Researcher: The target is a translation initiation factor from Planctomycetales, possibly a single domain of it: MRLFEGTEFDRPPHCEVCGELEEECICPPPEKVWLAPEKQTARIAVEKRKKGKQVTVVRGLSPDESDLPALLTQLKSQCGAGGTLKEDEIEIQGDQADRVRDVLCEIGYCIK

The starting binder is an antibody Fv: VH: QVQLVQSGAEVKKPGSSVKVSCKVSGGYIGISSANWVRQAPGQGLEWMGRINTTRGTTNYAQKFQGRVTITADESTSTAYMELSSLRSEDTAVYYCARLDFFGSGFIWGQGTMVTVSS VL: DIQMTQSPSSLSASVGDRVTITCQASQDISKFLNWYQHKPGKAPNLLISDATNLETGVPSRFSGSGSGTHFTFTISSLQPEDIATYYCQHTLLIGGTTFGQGTKLEIK

Folding the sequences together gives this model.
């Protein structure tokens, strides 16, 4: 008996959701499950940079628990200011501490 | 998928009170913020008030000041709206809503019909 | 609180017509304005977020524009199922959230 003559039964991995070969799968990535903001604590500080410029820094949030790029976008919009995400810390141009705090509180974060 | 699930319809007599619940279900958000909005028949949407437990604040629309109380129980992820001294014009569908920042913005409960009649 | 003023308060139009509703805010709210469709007995249905972003599953005949204090909502070709009341809502998180008084849309 020659059950597996040839390699057709040596199967490459399949997608667990659609059943297609992983190489041919077009399923969207699994949706990320975020941690409730109410269970997280952010820290806010105003810091000086070169030429007397100030930035407002948000620390204490993890990219595994919060969508930091989305949060950056919202903070930039709500503050009307530029900003960047560096090493899992959000920087917003200027002294924006009060507005940043209010936005984070409205989303549900605890503030320290 | 995050949902706001409200308590069932109620029939109330004038002068009594109603307390409607709103529970966050299936979500990555809690109930630190909740808004209450109603619509009476033939009328527009009317914001009643909100709670933010992280800020420790409540805000009520002037029309409802003194008659509405909004609370939240974070341990059960449930917000409550109590409206006292009910009148026939308080007959409406009552909605809770809150910001789902990492989702599509505001999300709404299914609504709770409150009928005030003799 | 920020006042939202919608215009017109009611509107009657024919199938296929272009419909325009405006909303004015008492203060600059940047792009933080939503448009809702509301039919009796249902939760409000979000159509447009952040003034211009069409929500998933919403027909392309719906659109929004504007920023600051003046915003416009448009239905390019009115359909019978578009009978509803339409609301703007500012979503500037710090300024609270309120609705315009609504625009009742009817088909002639």
């Amino acid at each position: 008996m020659r059950l597996f003559e040839g390699t057709e039964f040596d199967r490459p991995p399949h997608c667990e959701v659609c059943g297609e070969l992983e190489e041919e799968c077009i399923c969207p990535p699994p949706e990320k499950v975020w941690l409730a903001p109410e269970k997280q604590t952010a820290r806010i500080a105003v810091e000086k940079r070169k030429k007397g410029k100030q930035v407002t820094v948000v620390r204490g949030l993890s990219p595994d628990e919060s969508d930091l790029p989305a949060l950056l976008t919202q903070l930039k919009s709500q503050c009307g200011a530029g900003g960047t995400l560096k090493e899992d810390e959000i920087e917003i141009q200027g002294d924006q501490a009060d507005r940043v705090r209010d936005v984070l509180c409205e989303i549900g974060y605890c503030i320290k | 998928q995050v949902q706001l699930v409200q308590s069932g319809a109620e029939v109330k007599k004038p002068g009594s009170s109603v307390k409607v619940s709103c529970k966050v279900s299936g979500g990555y958000i809690g109930i630190s913020s909740a808004n209450w909005v109603r619509q009476a028949p033939g009328q527009g949407l009317e914001w009643m008030g909100r709670i933010n437990t992280t800020r420790g604040t409540t805000n009520y629309a002037q029309k409802f000041q003194g008659r509405v109380t909004i609370t939240a129980d974070e341990s059960t992820s449930t917000a409550y709206m109590e409206l006292s001294s009910l009148r026939s014009e308080d007959t409406a569908v009552y909605y809770c809503a809150r910001l789902d920042f990492f989702g599509s913005g505001f999300i709404w409960g299914q609504g709770t019909m409150v009928t005030v009649s003799s | 609180d920020i006042q939202m003023t919608q215009s017109p308060s009611s509107l009657s139009a024919s199938v296929g017509d272009r419909v325009t509703i405006t909303c004015q805010a008492s203060q600059d709210i940047s792009k933080f304005l939503n448009w809702y469709q509301h039919k009796p007995g249902k939760a409000p249905n979000l159509l447009i977020s952040d003034a211009t972003n069409l929500e998933t599953g919403v027909p392309s005949r719906f659109s929004g524009s504007g920023s600051g204090t003046h915003f416009t909502f448009t239905i390019s070709s009115l359909q019978p199922e578009d009978i509803a009341t339409y609301y703007c809502q500012h979503t500037l998180l710090i300024g609270g959230t309120t609705f315009g008084q609504g625009t009742k849309l009817e088909i002639k």

Where does it sit?

Modeller: Against target helices bearing A70 to Q78 and R99 to I107, and loops around E38 and Y109. Heavy and light residues are numbered sequentially along each chain. These structures are models, so every effect on binding is a prediction rather than a measurement. Each trial is compared with the parent sequence, the best design so far.

Researcher: What happens with heavy G30N and N52K?

Modeller: The calculation strongly disfavors them. In the parent, G30 in CDR-H1 hydrogen-bonds through its backbone to target E38, and N52 in CDR-H2 bonds to the backbone of target C105. The variant has no reliable pose, so neither mutation can be singled out.

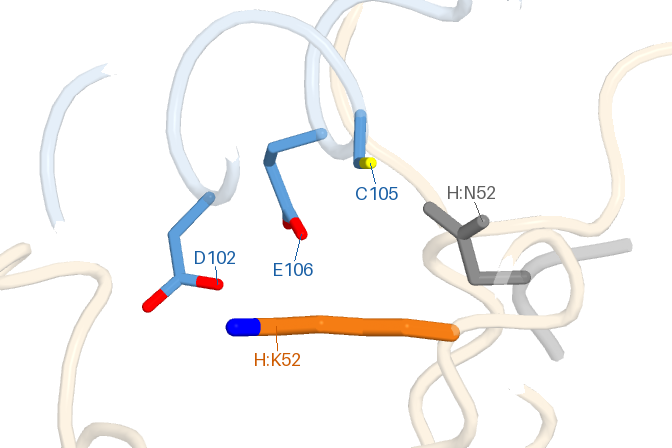
Heavy N52K near target D102, C105 and E106, with the old side chain gray, the new one orange and target residues blue. Only one of the repeated predictions is pictured each time, with dashes for its possible hydrogen bonds; the text goes by what most predictions agree on, which may be fewer bonds.

Researcher: And heavy S32Y with F102M?

Modeller: The predicted effect is strongly negative. S32 in CDR-H1 hydrogen-bonds to target E38, while F102 in CDR-H3 rests against target W34, S66, D67 and Y109. Tyrosine may be too bulky for the serine's place, but the variant's placement is too uncertain to tell.

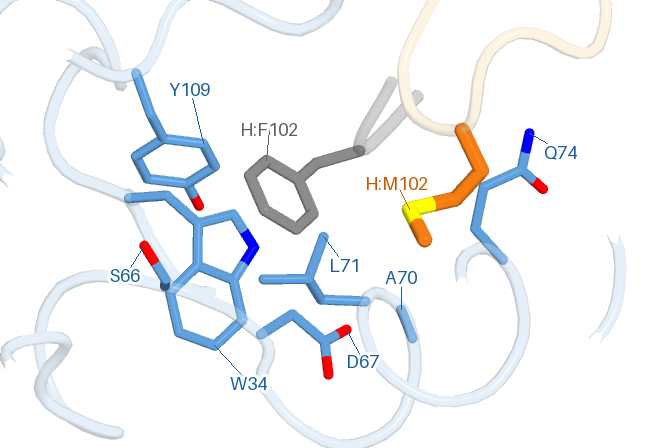
Heavy F102M, laid onto the parent's pose, near target W34, D67 and Y109.

Researcher: What about heavy F102Y with light I94F?

Modeller: The calculation is essentially indifferent, so the parent stays. Heavy Y102 meets target D67 and A70, giving up W34, S66 and Y109. In CDR-L3, F94 keeps the isoleucine's contact with target R99 and D102 but loses V103. Both rings appear tolerated.

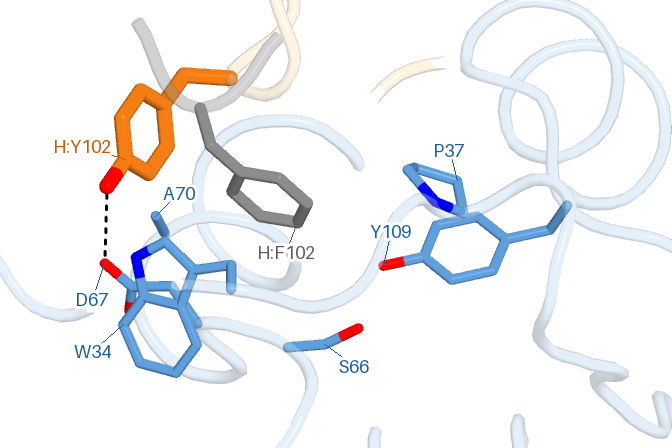
Heavy F102Y among target W34, D67, A70 and Y109.

Researcher: How do heavy I31Y and T54N fare?

Modeller: They are computed to be unfavorable. I31 in CDR-H1 only grazes target E38, whereas T54 in CDR-H2 lies against target C105 and hydrogen-bonds to the G108 backbone. No dependable pose emerges to show what the replacements do.

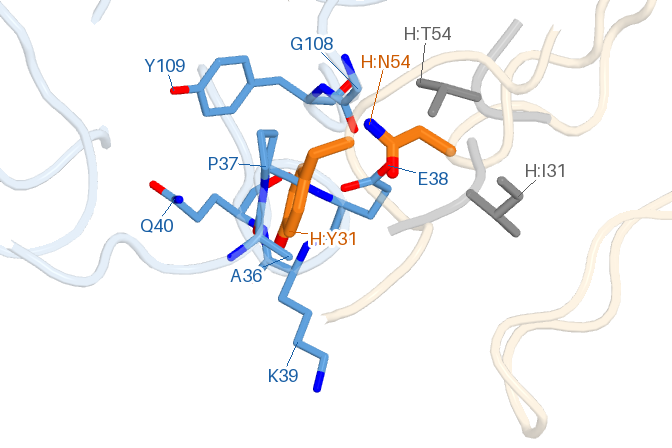
Heavy I31Y and T54N, laid onto the parent's pose, near target E38, G108 and Y109.

Researcher: Heavy I29L with light L92T?

Modeller: The predicted effect is neutral. Heavy 29 in CDR-H1 skims the target's E38 loop with either side chain, and light 92 in CDR-L3 loses only a faint touch on target Q78. Nearby, heavy Y28 trades a backbone bond to target A36 for packing on A36 and P37.

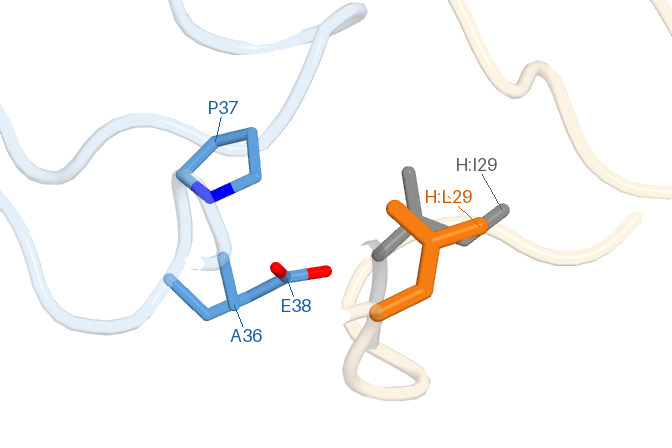
Heavy I29L beside target A36, P37 and E38.

Researcher: What does heavy G30Y do alongside light L93Y?

Modeller: That pair is strongly disfavored by the calculation, with no credible pose. The parent has heavy G30 bonded to target E38 and light L93, in CDR-L3, against target E106. Either large ring could crowd its surroundings.

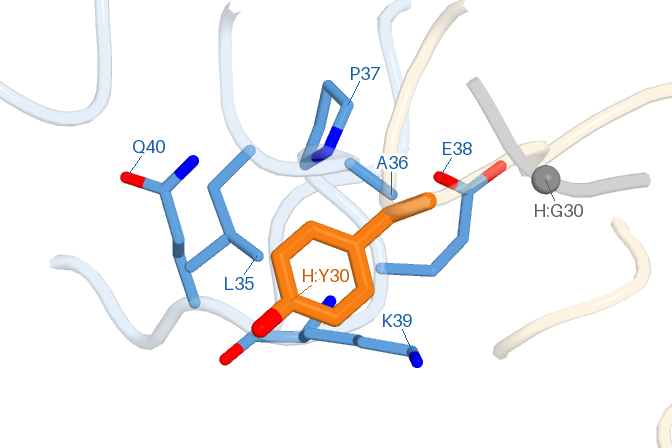
Heavy G30Y, laid onto the parent's pose, beside target L35 through Q40.

Researcher: And heavy T54M with light L92Y?

Modeller: The predicted effect is positive, and both enter the parent sequence. Heavy M54 gives up threonine's hydrogen bond but reaches across target E38, C105, G108, Y109 and C110. A long, flexible, nonpolar side chain plausibly covers this patch better. Light Y92 still just brushes target Q78, though the neighboring L93 backbone gains a bond to it. The credit can't be divided.

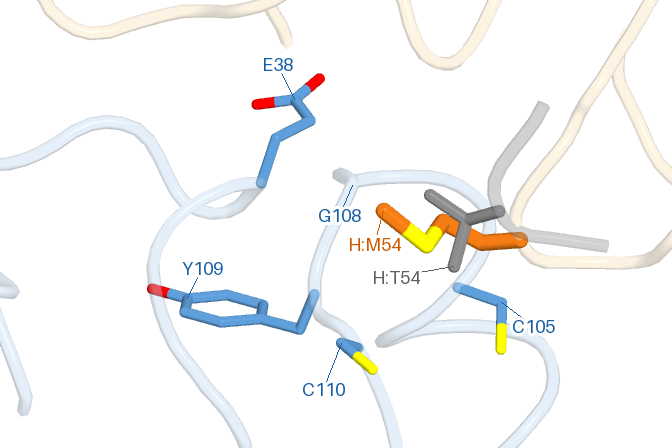
Heavy T54M against target E38, C105, G108, Y109 and C110.

Researcher: What about heavy G30R and L99I?

Modeller: They are computed to be highly unfavorable. L99 in CDR-H3 has no lasting target contact in this parent, while G30 still bonds to target E38. Arginine might seem a natural partner for that glutamate, yet the variant finds no convincing pose.

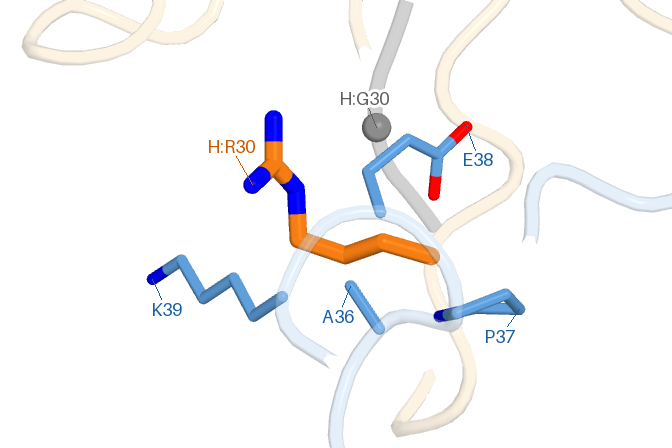
Heavy G30R, laid onto the parent's pose, near target A36, P37, E38 and K39.

Researcher: Heavy R55L with light N53T?

Modeller: The calculation disfavors them by a wide margin. Heavy R55 in CDR-H2 lies against target D102 and C105, and light N53 in CDR-L2 makes no consistent contact. The new pose is unreliable, so the contacts don't explain the loss.

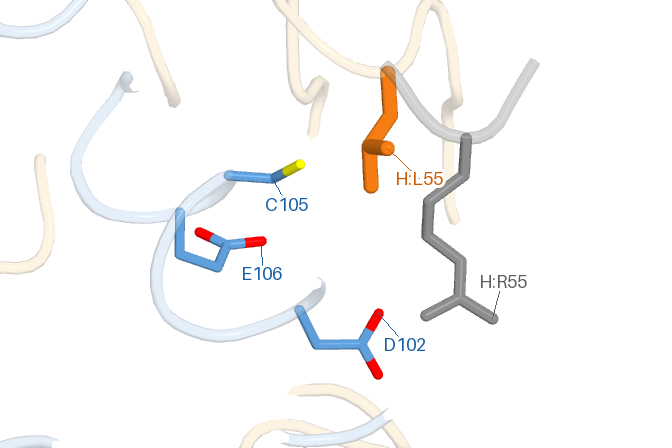
Heavy R55L near target D102, C105 and E106.

Researcher: How about light F32L and I94F?

Modeller: These are favored by the calculation and carried forward. In CDR-L1, L32 covers target S77 and Q78 as phenylalanine did. F94 adds target D102 to the isoleucine's current partners, R99 and V103. Light Y92 now leans on target Q78 and hydrogen-bonds to R99, and heavy S33 bonds to target E106. Since I94F appeared earlier in a neutral pair, any benefit from it may depend on its surroundings.

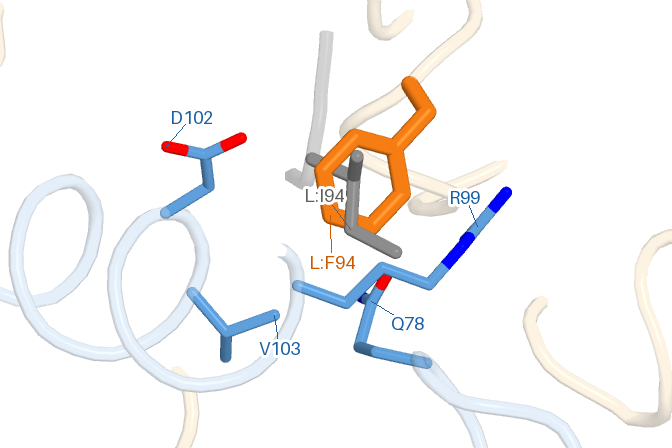
Light I94F among target Q78, R99, D102 and V103.

Researcher: What follows from heavy F101I with light Y92I?

Modeller: The predicted effect is negative. In CDR-H3, I101 keeps target Q74 and I107 but no longer reaches E106. Light I92 loses the hydrogen bond to target R99 and only grazes S77 and Q78. Isoleucine probably lacks the reach of either ring, and it has no hydroxyl.

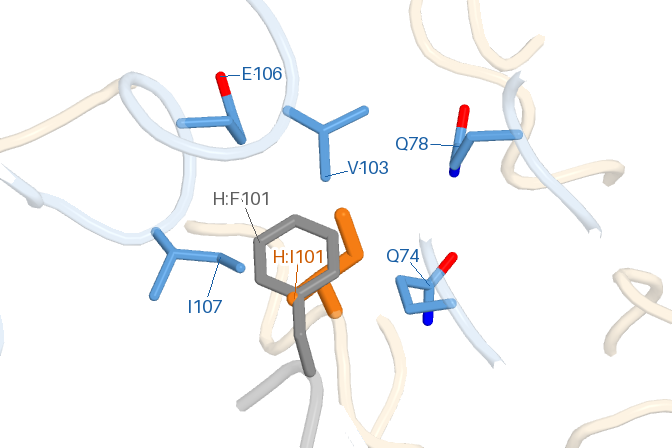
Heavy F101I near target Q74, E106 and I107.

Researcher: And heavy G30Y with light L32E?

Modeller: The pair is computed to be very unfavorable, and its pose is unresolved. Heavy G30 again starts out bonded to target E38, and light L32 sits on target S77 and Q78, where burying a charge could be costly. Every pair replacing G30 has fared badly, which suggests the loop needs glycine's small size or flexibility.

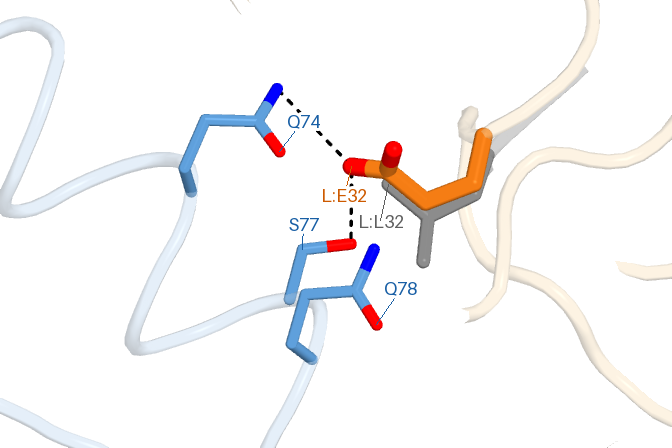
Light L32E near target Q74, S77 and Q78.

Researcher: What about heavy R55L with light L93I?

Modeller: The calculation favors this pair, which joins the parent sequence. Heavy 55 loses the salt bridge to target D102 that it has in this parent, but leucine nestles against R101, D102 and C105, perhaps suiting their nonpolar portions. Light I93 keeps leucine's contacts with target Q78, V103 and E106. Heavy G30 loses its bond to target E38, so that bond seems dispensable. The earlier result with R55L may reflect its different partner mutation or parent.

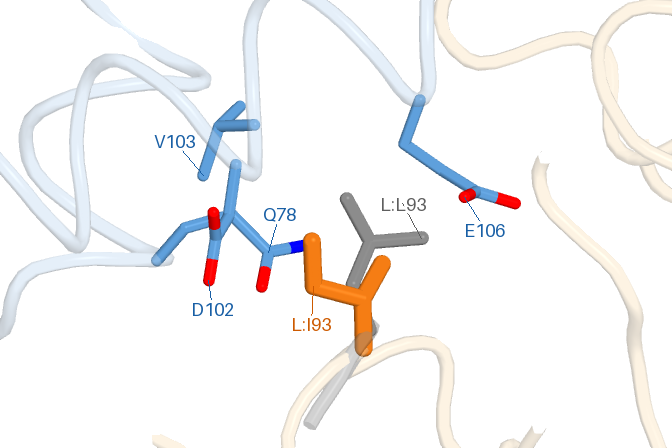
Light L93I against target Q78, D102, V103 and E106.

Researcher: Heavy Y28R and R50N?

Modeller: They are computed to be unfavorable. In CDR-H1, Y28 rests on target A36, whereas arginine merely skims that loop. In CDR-H2, R50 forms a salt bridge with target E106, and the shorter, neutral asparagine loses steady contact altogether. That missing charge pair is a likely cause, though it isn't isolated.

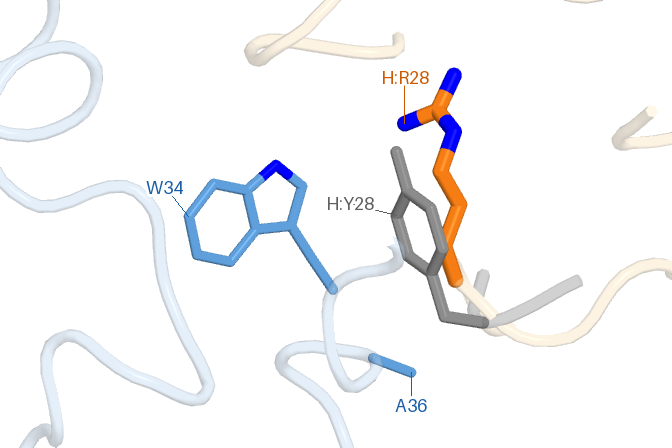
Heavy Y28R near target W34 and A36, with the parent laid onto the new pose.

Researcher: And heavy Y28S with light K31I?

Modeller: The calculation shows no real preference, so the parent stands. Heavy S28 touches target K39 instead of A36, and light 31 in CDR-L1 goes from no stable contact to brushing target T73 and S77. The ring at heavy 28 appears inessential.

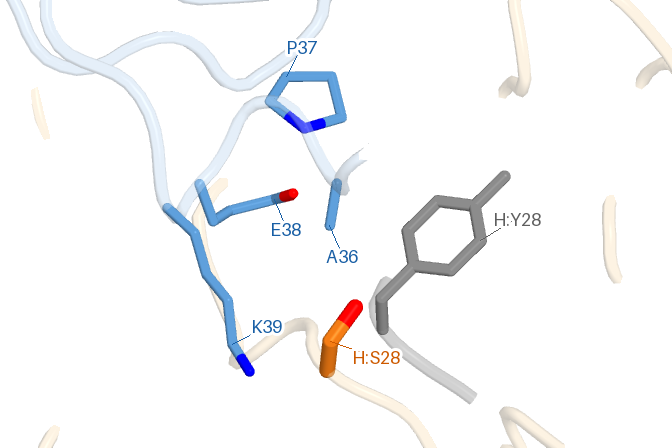
Heavy Y28S beside target A36, P37, E38 and K39.

Researcher: What happens with heavy Y28L and light I93G?

Modeller: The predicted effect is large and negative, and the antibody takes a different pose. Heavy L28 has no persistent contact. Light G93 leaves target Q78, V103 and E106, its backbone pairing with L85 and E87 instead. As heavy 28 tolerated serine, I suspect the loss of isoleucine's anchoring side chain.

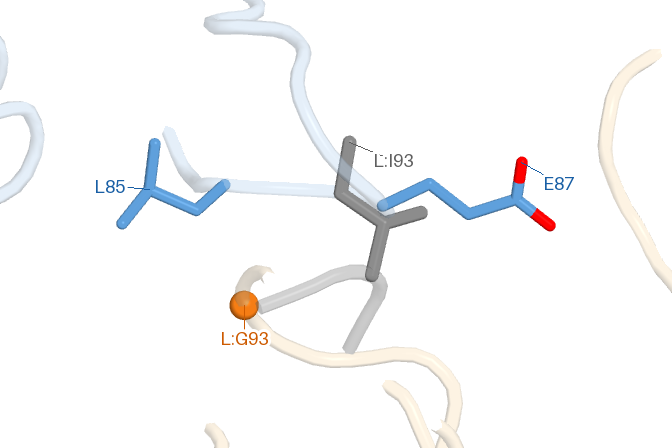
Light I93G near target L85 and E87, with the parent laid onto the new pose.

Researcher: How do light Y92H and I93L fare?

Modeller: They are strongly disfavored by the calculation. H92 loses the hydrogen bond to target R99 and most contact with Q78, while L93 keeps isoleucine's partners. Heavy N52 and F101 also lose contacts with target E106. Histidine may be too short to replace tyrosine, but this pair also undoes half of a favored one, and the contacts don't fully explain so large a drop.

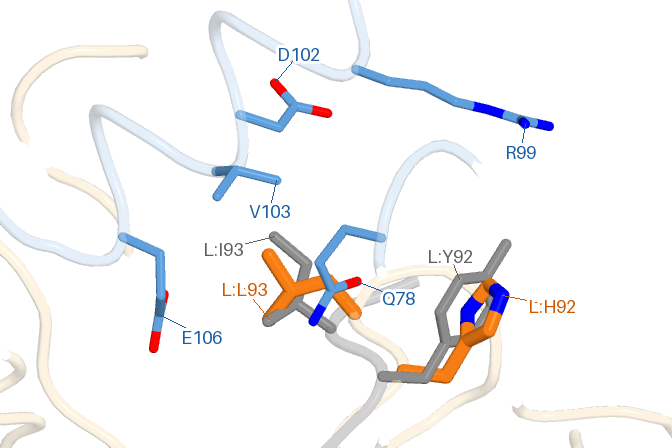
Light Y92H and I93L near target Q78, R99, D102, V103 and E106.

Researcher: Which design comes out best overall?

Modeller: The one carrying heavy T54M and R55L with light F32L, L92Y, L93I and I94F. It is computed to be far more favorable than the start, with a confidently modelled interface. Its sequence is: VH: QVQLVQSGAEVKKPGSSVKVSCKVSGGYIGISSANWVRQAPGQGLEWMGRINTMLGTTNYAQKFQGRVTITADESTSTAYMELSSLRSEDTAVYYCARLDFFGSGFIWGQGTMVTVSS VL: DIQMTQSPSSLSASVGDRVTITCQASQDISKLLNWYQHKPGKAPNLLISDATNLETGVPSRFSGSGSGTHFTFTISSLQPEDIATYYCQHTYIFGGTTFGQGTKLEIK

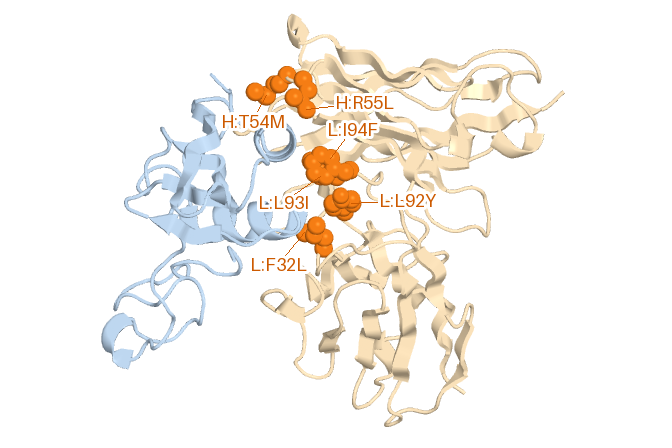
The final complex, with the target pale blue, the binder pale orange and side chains that differ from the start as orange spheres.

Researcher: So what does this target want from a binder?

Modeller: The predictions favor nonpolar coverage of the helices and the adjoining loop, with polar partners for the glutamates. Heavy M54 spans target G108 to C110, and heavy L55 covers R101, D102 and C105. Heavy F101 and F102 supply rings against target A70, L71, Q74 and I107. Target E106 pairs with heavy R50, supported by S33 and N52, while target E38 pairs with heavy R98 and the small, polar S32.

On the light chain, the predictions favor leucine at 32 over target S77 and Q78, tyrosine at 92 reaching R99, and isoleucine at 93 and phenylalanine at 94 over V103 and its neighbors.

They argue against replacing heavy G30, adding bulk at heavy 32, removing the charge at heavy 50, shrinking heavy 101 or light 92, stripping the side chain from light 93, and putting an acid at light 32. Because the mutations come in pairs, each of these single-position preferences remains an inference.